The chemical problem at this site was how to cover a surface where greasy and charged groups sit side by side. The target, a bacterial SUF system NifU family Fe-S cluster assembly protein, presents helices with exposed hydrophobic side chains, bordered by arginines, glutamates and loops containing cysteine and glycine. A binder has to bury the nonpolar parts while leaving the polar ones with partners or access to water. Every structure and every verdict on binding here came from computation, with no experiment behind it.

Target sequence: MPELSDIYSEVILEHNRHPRNRGRVESPTHESHCDNPTCGDTIDLSLRVKDGRIEDVKFLGEGCAISQASASIMTQMIKGMSVEDAETLEAEFRRMLLEENYQPDAAMLGDLIALQGVKKLHARVKCAVCAWHALDAALSGAATVSTEEK

Starting binder, a 65-residue minibinder: NMYLYDVEALLEEDGERVPILVEVEAKTPREAMRKVYKMFGLEAEYEAGNYPHLAIFGVDRKDLN

In the starting model, the binder's third strand placed F57 among target Y8, I12, L13, A65 and I66, next to a backbone hydrogen bond from binder I56 to target A65. The binder's first helix lay against target C39, G40, E62 and G63. Salt bridges joined binder E8 and D60 to target R124, binder E12 to target R17, binder R17 to target E10, and binder R30 to target E62. Each round made a substitution in the reference, meaning the best design up to that point, which at first was this starting binder.

Round 1 changed G to E at position 58, and computed binding went down. Binder G58, in the third strand, had only grazed target R124. A glutamate might have been expected to pair with that arginine, but the variant could not be placed on the target with confidence, so it offered no contacts to interpret. One possibility was that this stretch of strand had little room for a side chain. Glycine stayed.

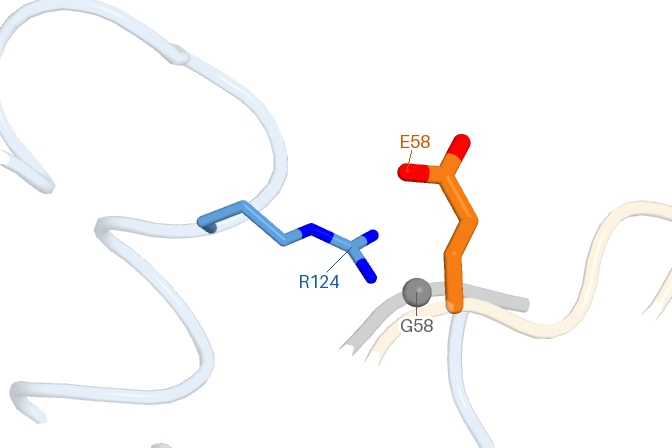
G to E at binder position 58 near target R124, with the old side chain in gray, the new one in orange and target residues in blue. These views use one predicted model apiece and draw its polar contacts as dashes; the description keeps to bonds found in a majority of the models.

In round 2, E to Q at position 45 scored about level with the reference. This position in the binder's second helix had no stable contact with the target as either the acid or the amide, which probably explained why removing the charge mattered so little. Binder P29 lost its contact with target G40 without evident cost. The substitution was not kept.

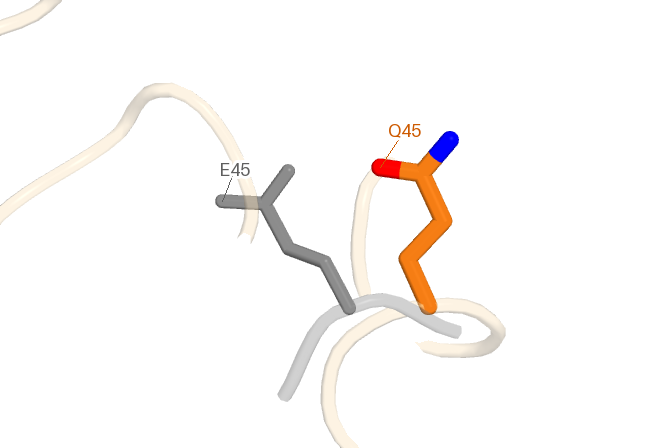
E to Q at binder position 45, with no target residue near enough to be drawn.

Round 3 tried I to V at position 56, which left predicted binding essentially unchanged. Both residues made the same backbone hydrogen bond from the binder's third strand to target A65. Valine is a carbon shorter than isoleucine but is likewise beta-branched and comfortable in a strand, so it plausibly held the main chain in the same place. The reference retained isoleucine.

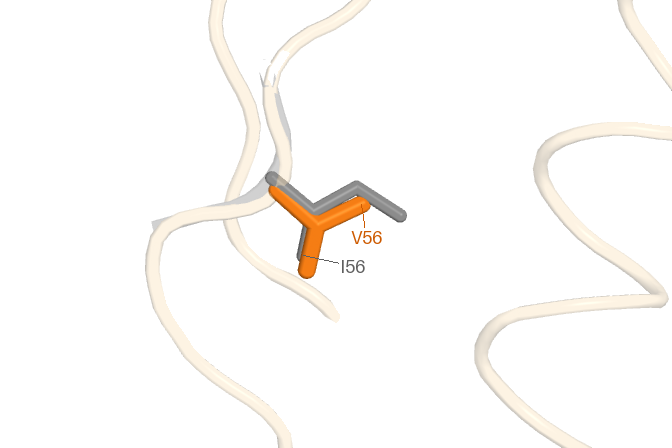
I to V at binder position 56, shown without target residues because none lies close enough.

Y to A at position 46, in round 4, ranked about the same as the reference. The tyrosine, on the binder's second helix, had hydrogen bonded to target E62, while alanine made no lasting contact. Meanwhile binder R34 formed a salt bridge with that glutamate, binder R30 met target G40, and binder P29 traded target G40 for T38. Either these adjustments compensated or the tyrosine's bond had been worth little. The alanine was not carried forward.

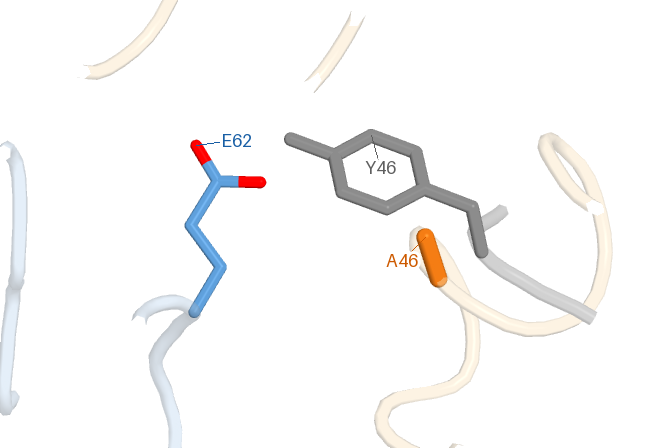
Y to A at binder position 46, with target E62.

Round 5 substituted F to H at position 57 and was predicted to impair binding. The phenylalanine had reached from the third strand into the hydrophobic patch of target Y8, I12, L13, A65 and I66. With histidine, no reliable bound arrangement emerged. Histidine is also a flat ring, but it is smaller and its nitrogens need hydrogen bond partners, so the likely trouble was placing polar atoms on a surface with little to offer them. Phenylalanine remained.

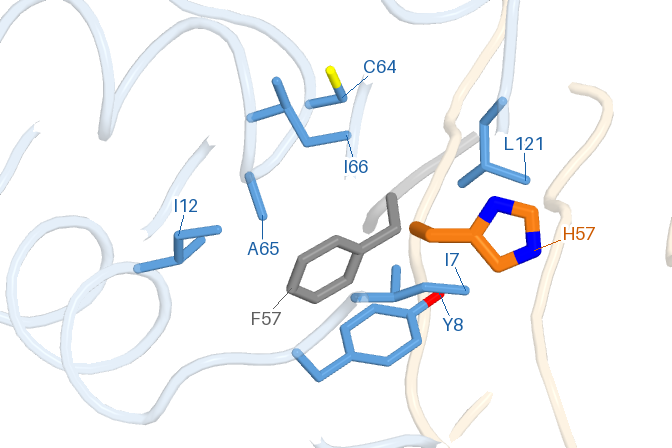
F to H at binder position 57, with target I7, Y8, I12, C64, A65, I66 and L121.

For round 6, D to E at position 60 made no appreciable difference to computed binding. The aspartate, in the third strand, had formed a salt bridge with target R124, whereas the longer glutamate found no steady partner. In this design, then, the ion pair seemed dispensable, perhaps because water competes well for charges at the edge of an interface. The reference was unchanged.

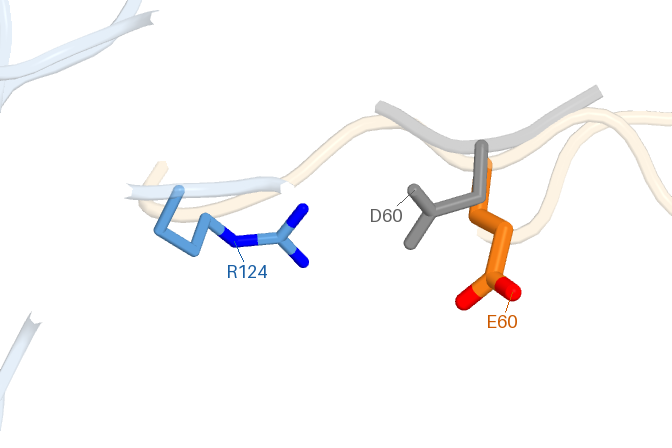
D to E at binder position 60, with target R124.

Round 7 changed E to M at position 8, which was predicted to improve binding. The glutamate on the binder's first strand had been paired with target R124. Methionine gave up that salt bridge and rested against target M1 and L4, while binder L10 gained a contact with target L4 and binder P19 with target M1. A flexible nonpolar side chain apparently helped gather the target's N-terminal segment against the binder, and this seemed to be worth more than the ion pair. The M8 design became the reference.

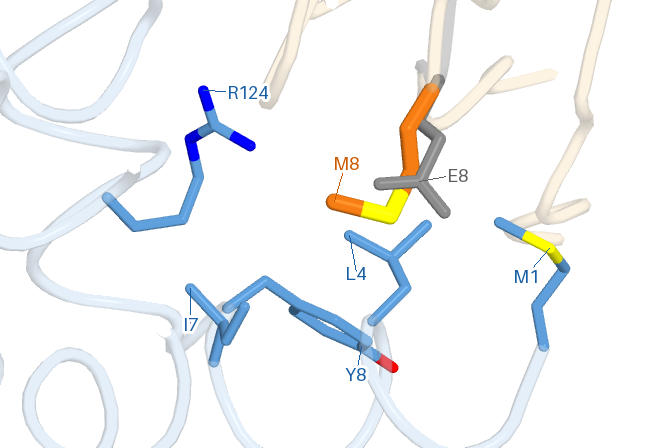
E to M at binder position 8, with target M1, L4, I7, Y8 and R124.

Round 8 applied E to Q at position 45 to the new reference, and the predicted ranking hardly moved. Once more, neither side chain engaged the target in any consistent way. Taken with round 2, this suggested that the charge at this spot on the second helix had little bearing on the interface. Glutamate was left in place.

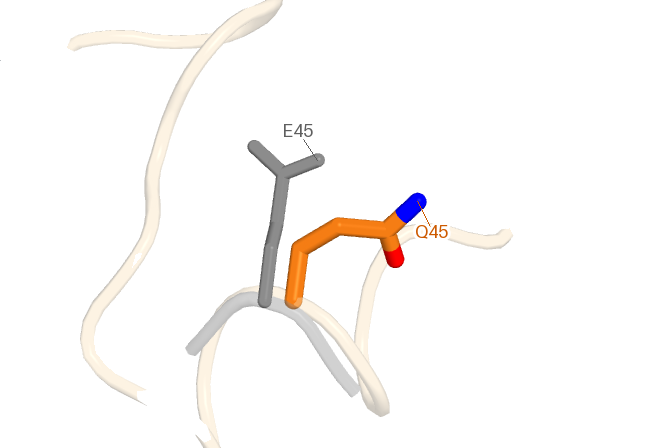
E to Q at binder position 45, where no target residue is within drawing range.

In round 9, E to L at position 12 scored on a par with the reference. This first-strand position exchanged a salt bridge with target R17 for a nonpolar contact with target L13. Elsewhere, binder Y46 regained its hydrogen bond to target E62, binder N50 met target P19, and binder Y51 made a backbone hydrogen bond with target N16. A close approach between the binder's R17 and the target's R17 also disappeared. These gains may simply have offset the lost ion pair, and the leucine was not adopted.

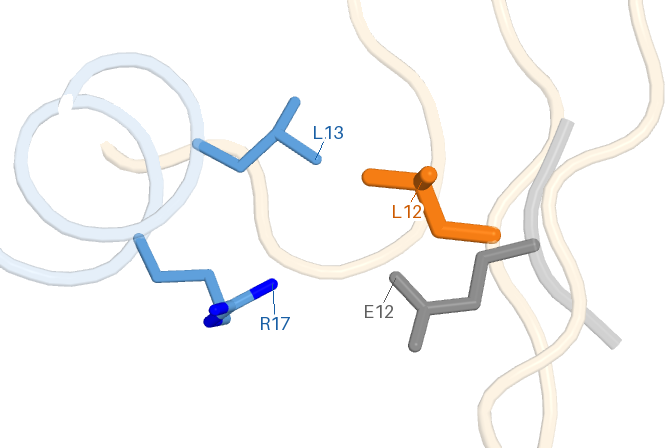
E to L at binder position 12, with target L13 and R17.

P to L at position 29, in round 10, was expected to reduce affinity sharply. The proline, at the start of the binder's first helix, had sat against target C39, and the leucine variant gave no trustworthy model of the complex. Proline is compact and restrains the backbone at the beginning of a helix. Leucine could have crowded the target's loop, loosened the helix, or both, though the result could not separate these explanations. Proline was retained.

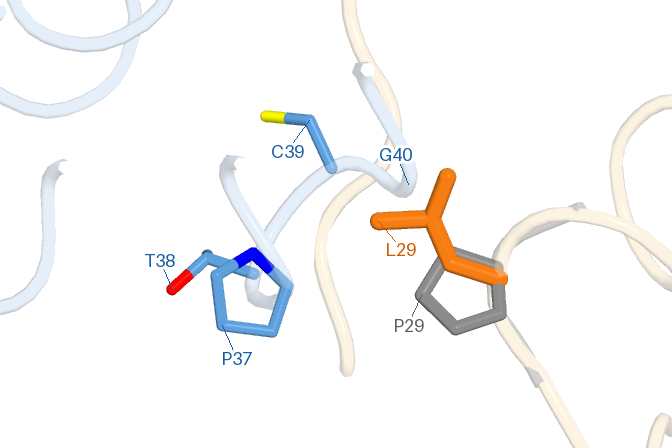
P to L at binder position 29, laid onto the earlier design's pose, with target P37, T38, C39 and G40.

Round 11 tested R to Y at position 17, with little net effect on predicted binding. The arginine, on the binder's second strand, had touched target Y8 and L13 and formed a salt bridge with target E10, but it also lay near the like charge of target R17. Tyrosine kept the L13 contact and hydrogen bonded to target R17, while binder M33 picked up target G40. Losing an attraction and relieving a repulsion may have roughly cancelled. The reference kept its arginine.

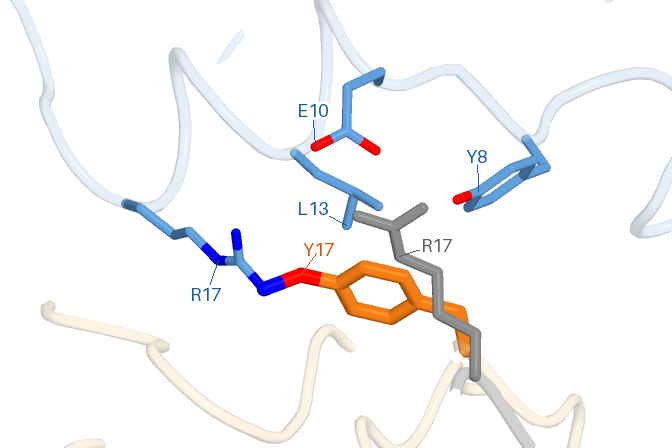
R to Y at binder position 17, with target Y8, E10, L13 and R17.

Round 12 changed M to R at position 33, and computed binding went up by a large margin. Methionine, on the first helix, had simply lain against target G63. Arginine preserved that contact and added hydrogen bonds to the backbone of target C39 and G40, and binder V59 came into contact with target C39 as well. Exposed backbone carbonyls are good acceptors for a guanidinium group, so arginine probably succeeded by matching methionine's long reach while supplying donors it lacked. This design, carrying M8 and R33, became the reference.

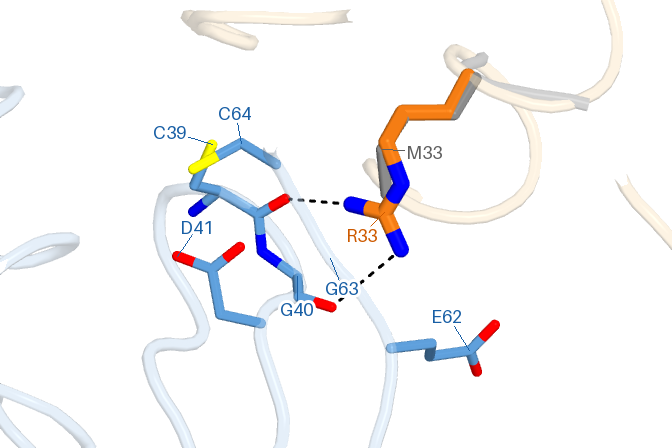
M to R at binder position 33, with target C39, G40, D41, E62, G63 and C64.

G to Y at position 58, in round 13, scored below the reference. Glycine had been in only slight contact with target C39, C64 and R124. Tyrosine lay against target E3 and R124 and hydrogen bonded to E3, and binder R17 gained a hydrogen bond to target Y8. However, binder F57 lost both its contact with target I66 and a backbone hydrogen bond to target R124, and binder V59 lost target C39. As with glutamate in round 1, a side chain here appeared to keep the third strand from seating closely. Glycine stayed again.

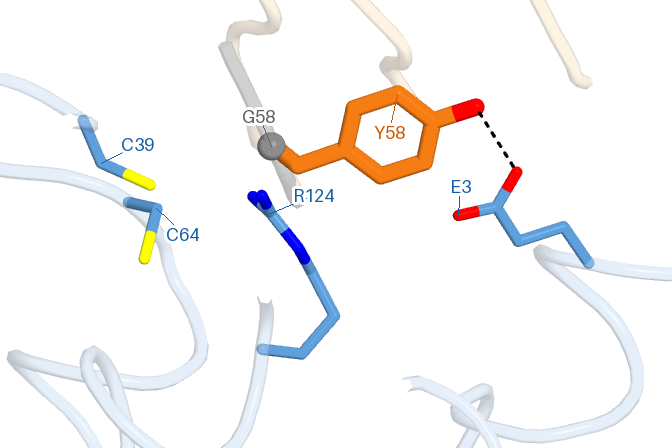
G to Y at binder position 58, with target E3, C39, C64 and R124.

Round 14 made the substitution M to E at position 8, which ranked worse in the predictions. In this reference, methionine had nestled against target L4, L121 and R124. Glutamate touched only L4 and did not recover its original salt bridge, while binder L10 and P19 both lost hold of target L4. This reversal supported the reading from round 7 that position 8 helped organize a small hydrophobic cluster. Methionine was kept.

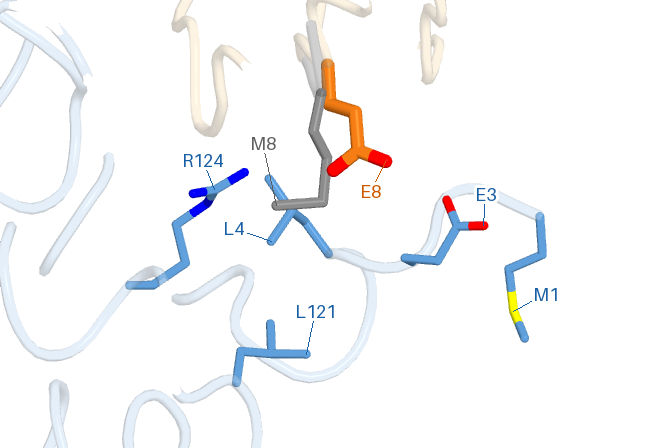
M to E at binder position 8, with target M1, E3, L4, L121 and R124.

In round 15, D to E at position 60 was predicted to impair binding. Both acids formed the salt bridge with target R124 this time, but the neighboring binder V59 lost its contact with target C39. That contact had appeared only with R33, which might explain why the same substitution was neutral in round 6: the longer side chain may have disturbed a fit that the earlier design never had. Aspartate remained in the reference.

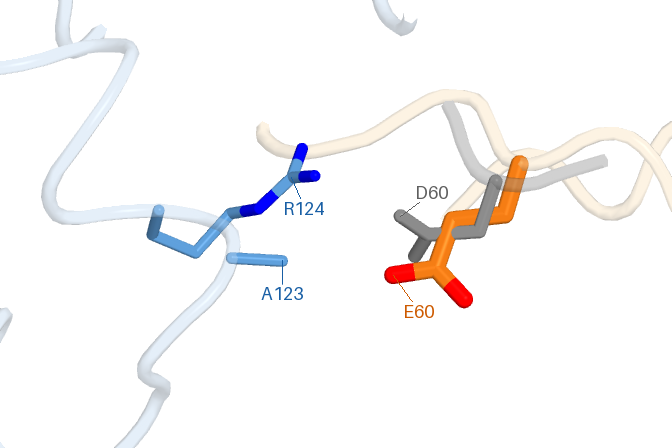
D to E at binder position 60, with target A123 and R124.

With E to Y at position 12, in round 16, computed binding went down. Glutamate's salt bridge with target R17 gave way to a glancing contact between the ring and that arginine. Leucine had also broken this bridge in round 9, on an earlier reference, but had found target L13 in return. Tyrosine seemed to give up the charge pair with no comparable compensation, and it was dropped.

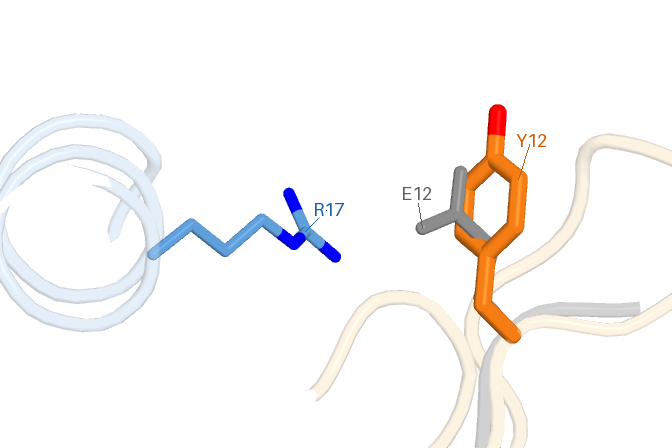
E to Y at binder position 12, with target R17.

Round 17 changed P to S at position 52, and the variant scored above the reference. Both residues, in the loop before the binder's third strand, made a backbone hydrogen bond to target R17. The only new contact was between the adjacent binder Y51 and target N16. Serine's greater backbone freedom may have let the loop settle, but the contacts did not fully explain the gain. The substitution was kept.

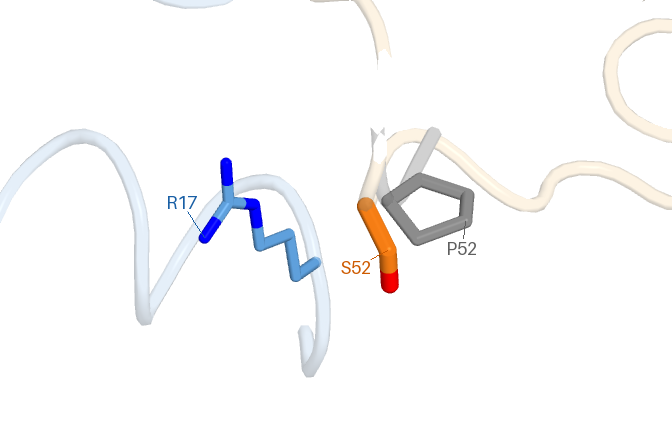
P to S at binder position 52, with target R17.

That design was the best overall. It combined E to M at position 8, M to R at position 33 and P to S at position 52, ranked far better than the start in predicted binding, and had a confidently modelled interface.

Final binder: NMYLYDVMALLEEDGERVPILVEVEAKTPREARRKVYKMFGLEAEYEAGNYSHLAIFGVDRKDLN

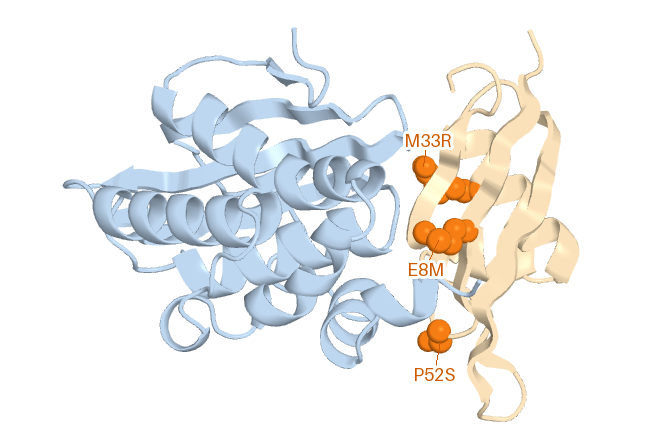
The whole final complex, with the target in pale blue, the binder in pale orange and the side chains that differ from the start as orange spheres.

For this target, the predictions favored a hydrophobic center built on binder F57, which ended up against target L4, I7, Y8, I12, L13, A65 and I66. Beside it they favored a strand residue at binder position 56 bonding through its backbone to target A65, with glycine at position 58. Toward target L4 they preferred nonpolar methionine at binder position 8, supported by L10 and P19. At the target's C39 loop they favored compact P29 and the hydrogen bond donors of R33 on the binder, with V59 alongside.

Around the rim, the models favored serine over proline at binder position 52 and the shorter acid at position 60, facing target R124. Binder position 12 did equally well with glutamate facing target R17 or leucine facing target L13, and binder positions 17, 45 and 46 tolerated the substitutions tried. What the predictions argued against on the binder was histidine at 57, large side chains at 58, leucine at 29, tyrosine at 12, and an acid at 8, even one able to reach target R124.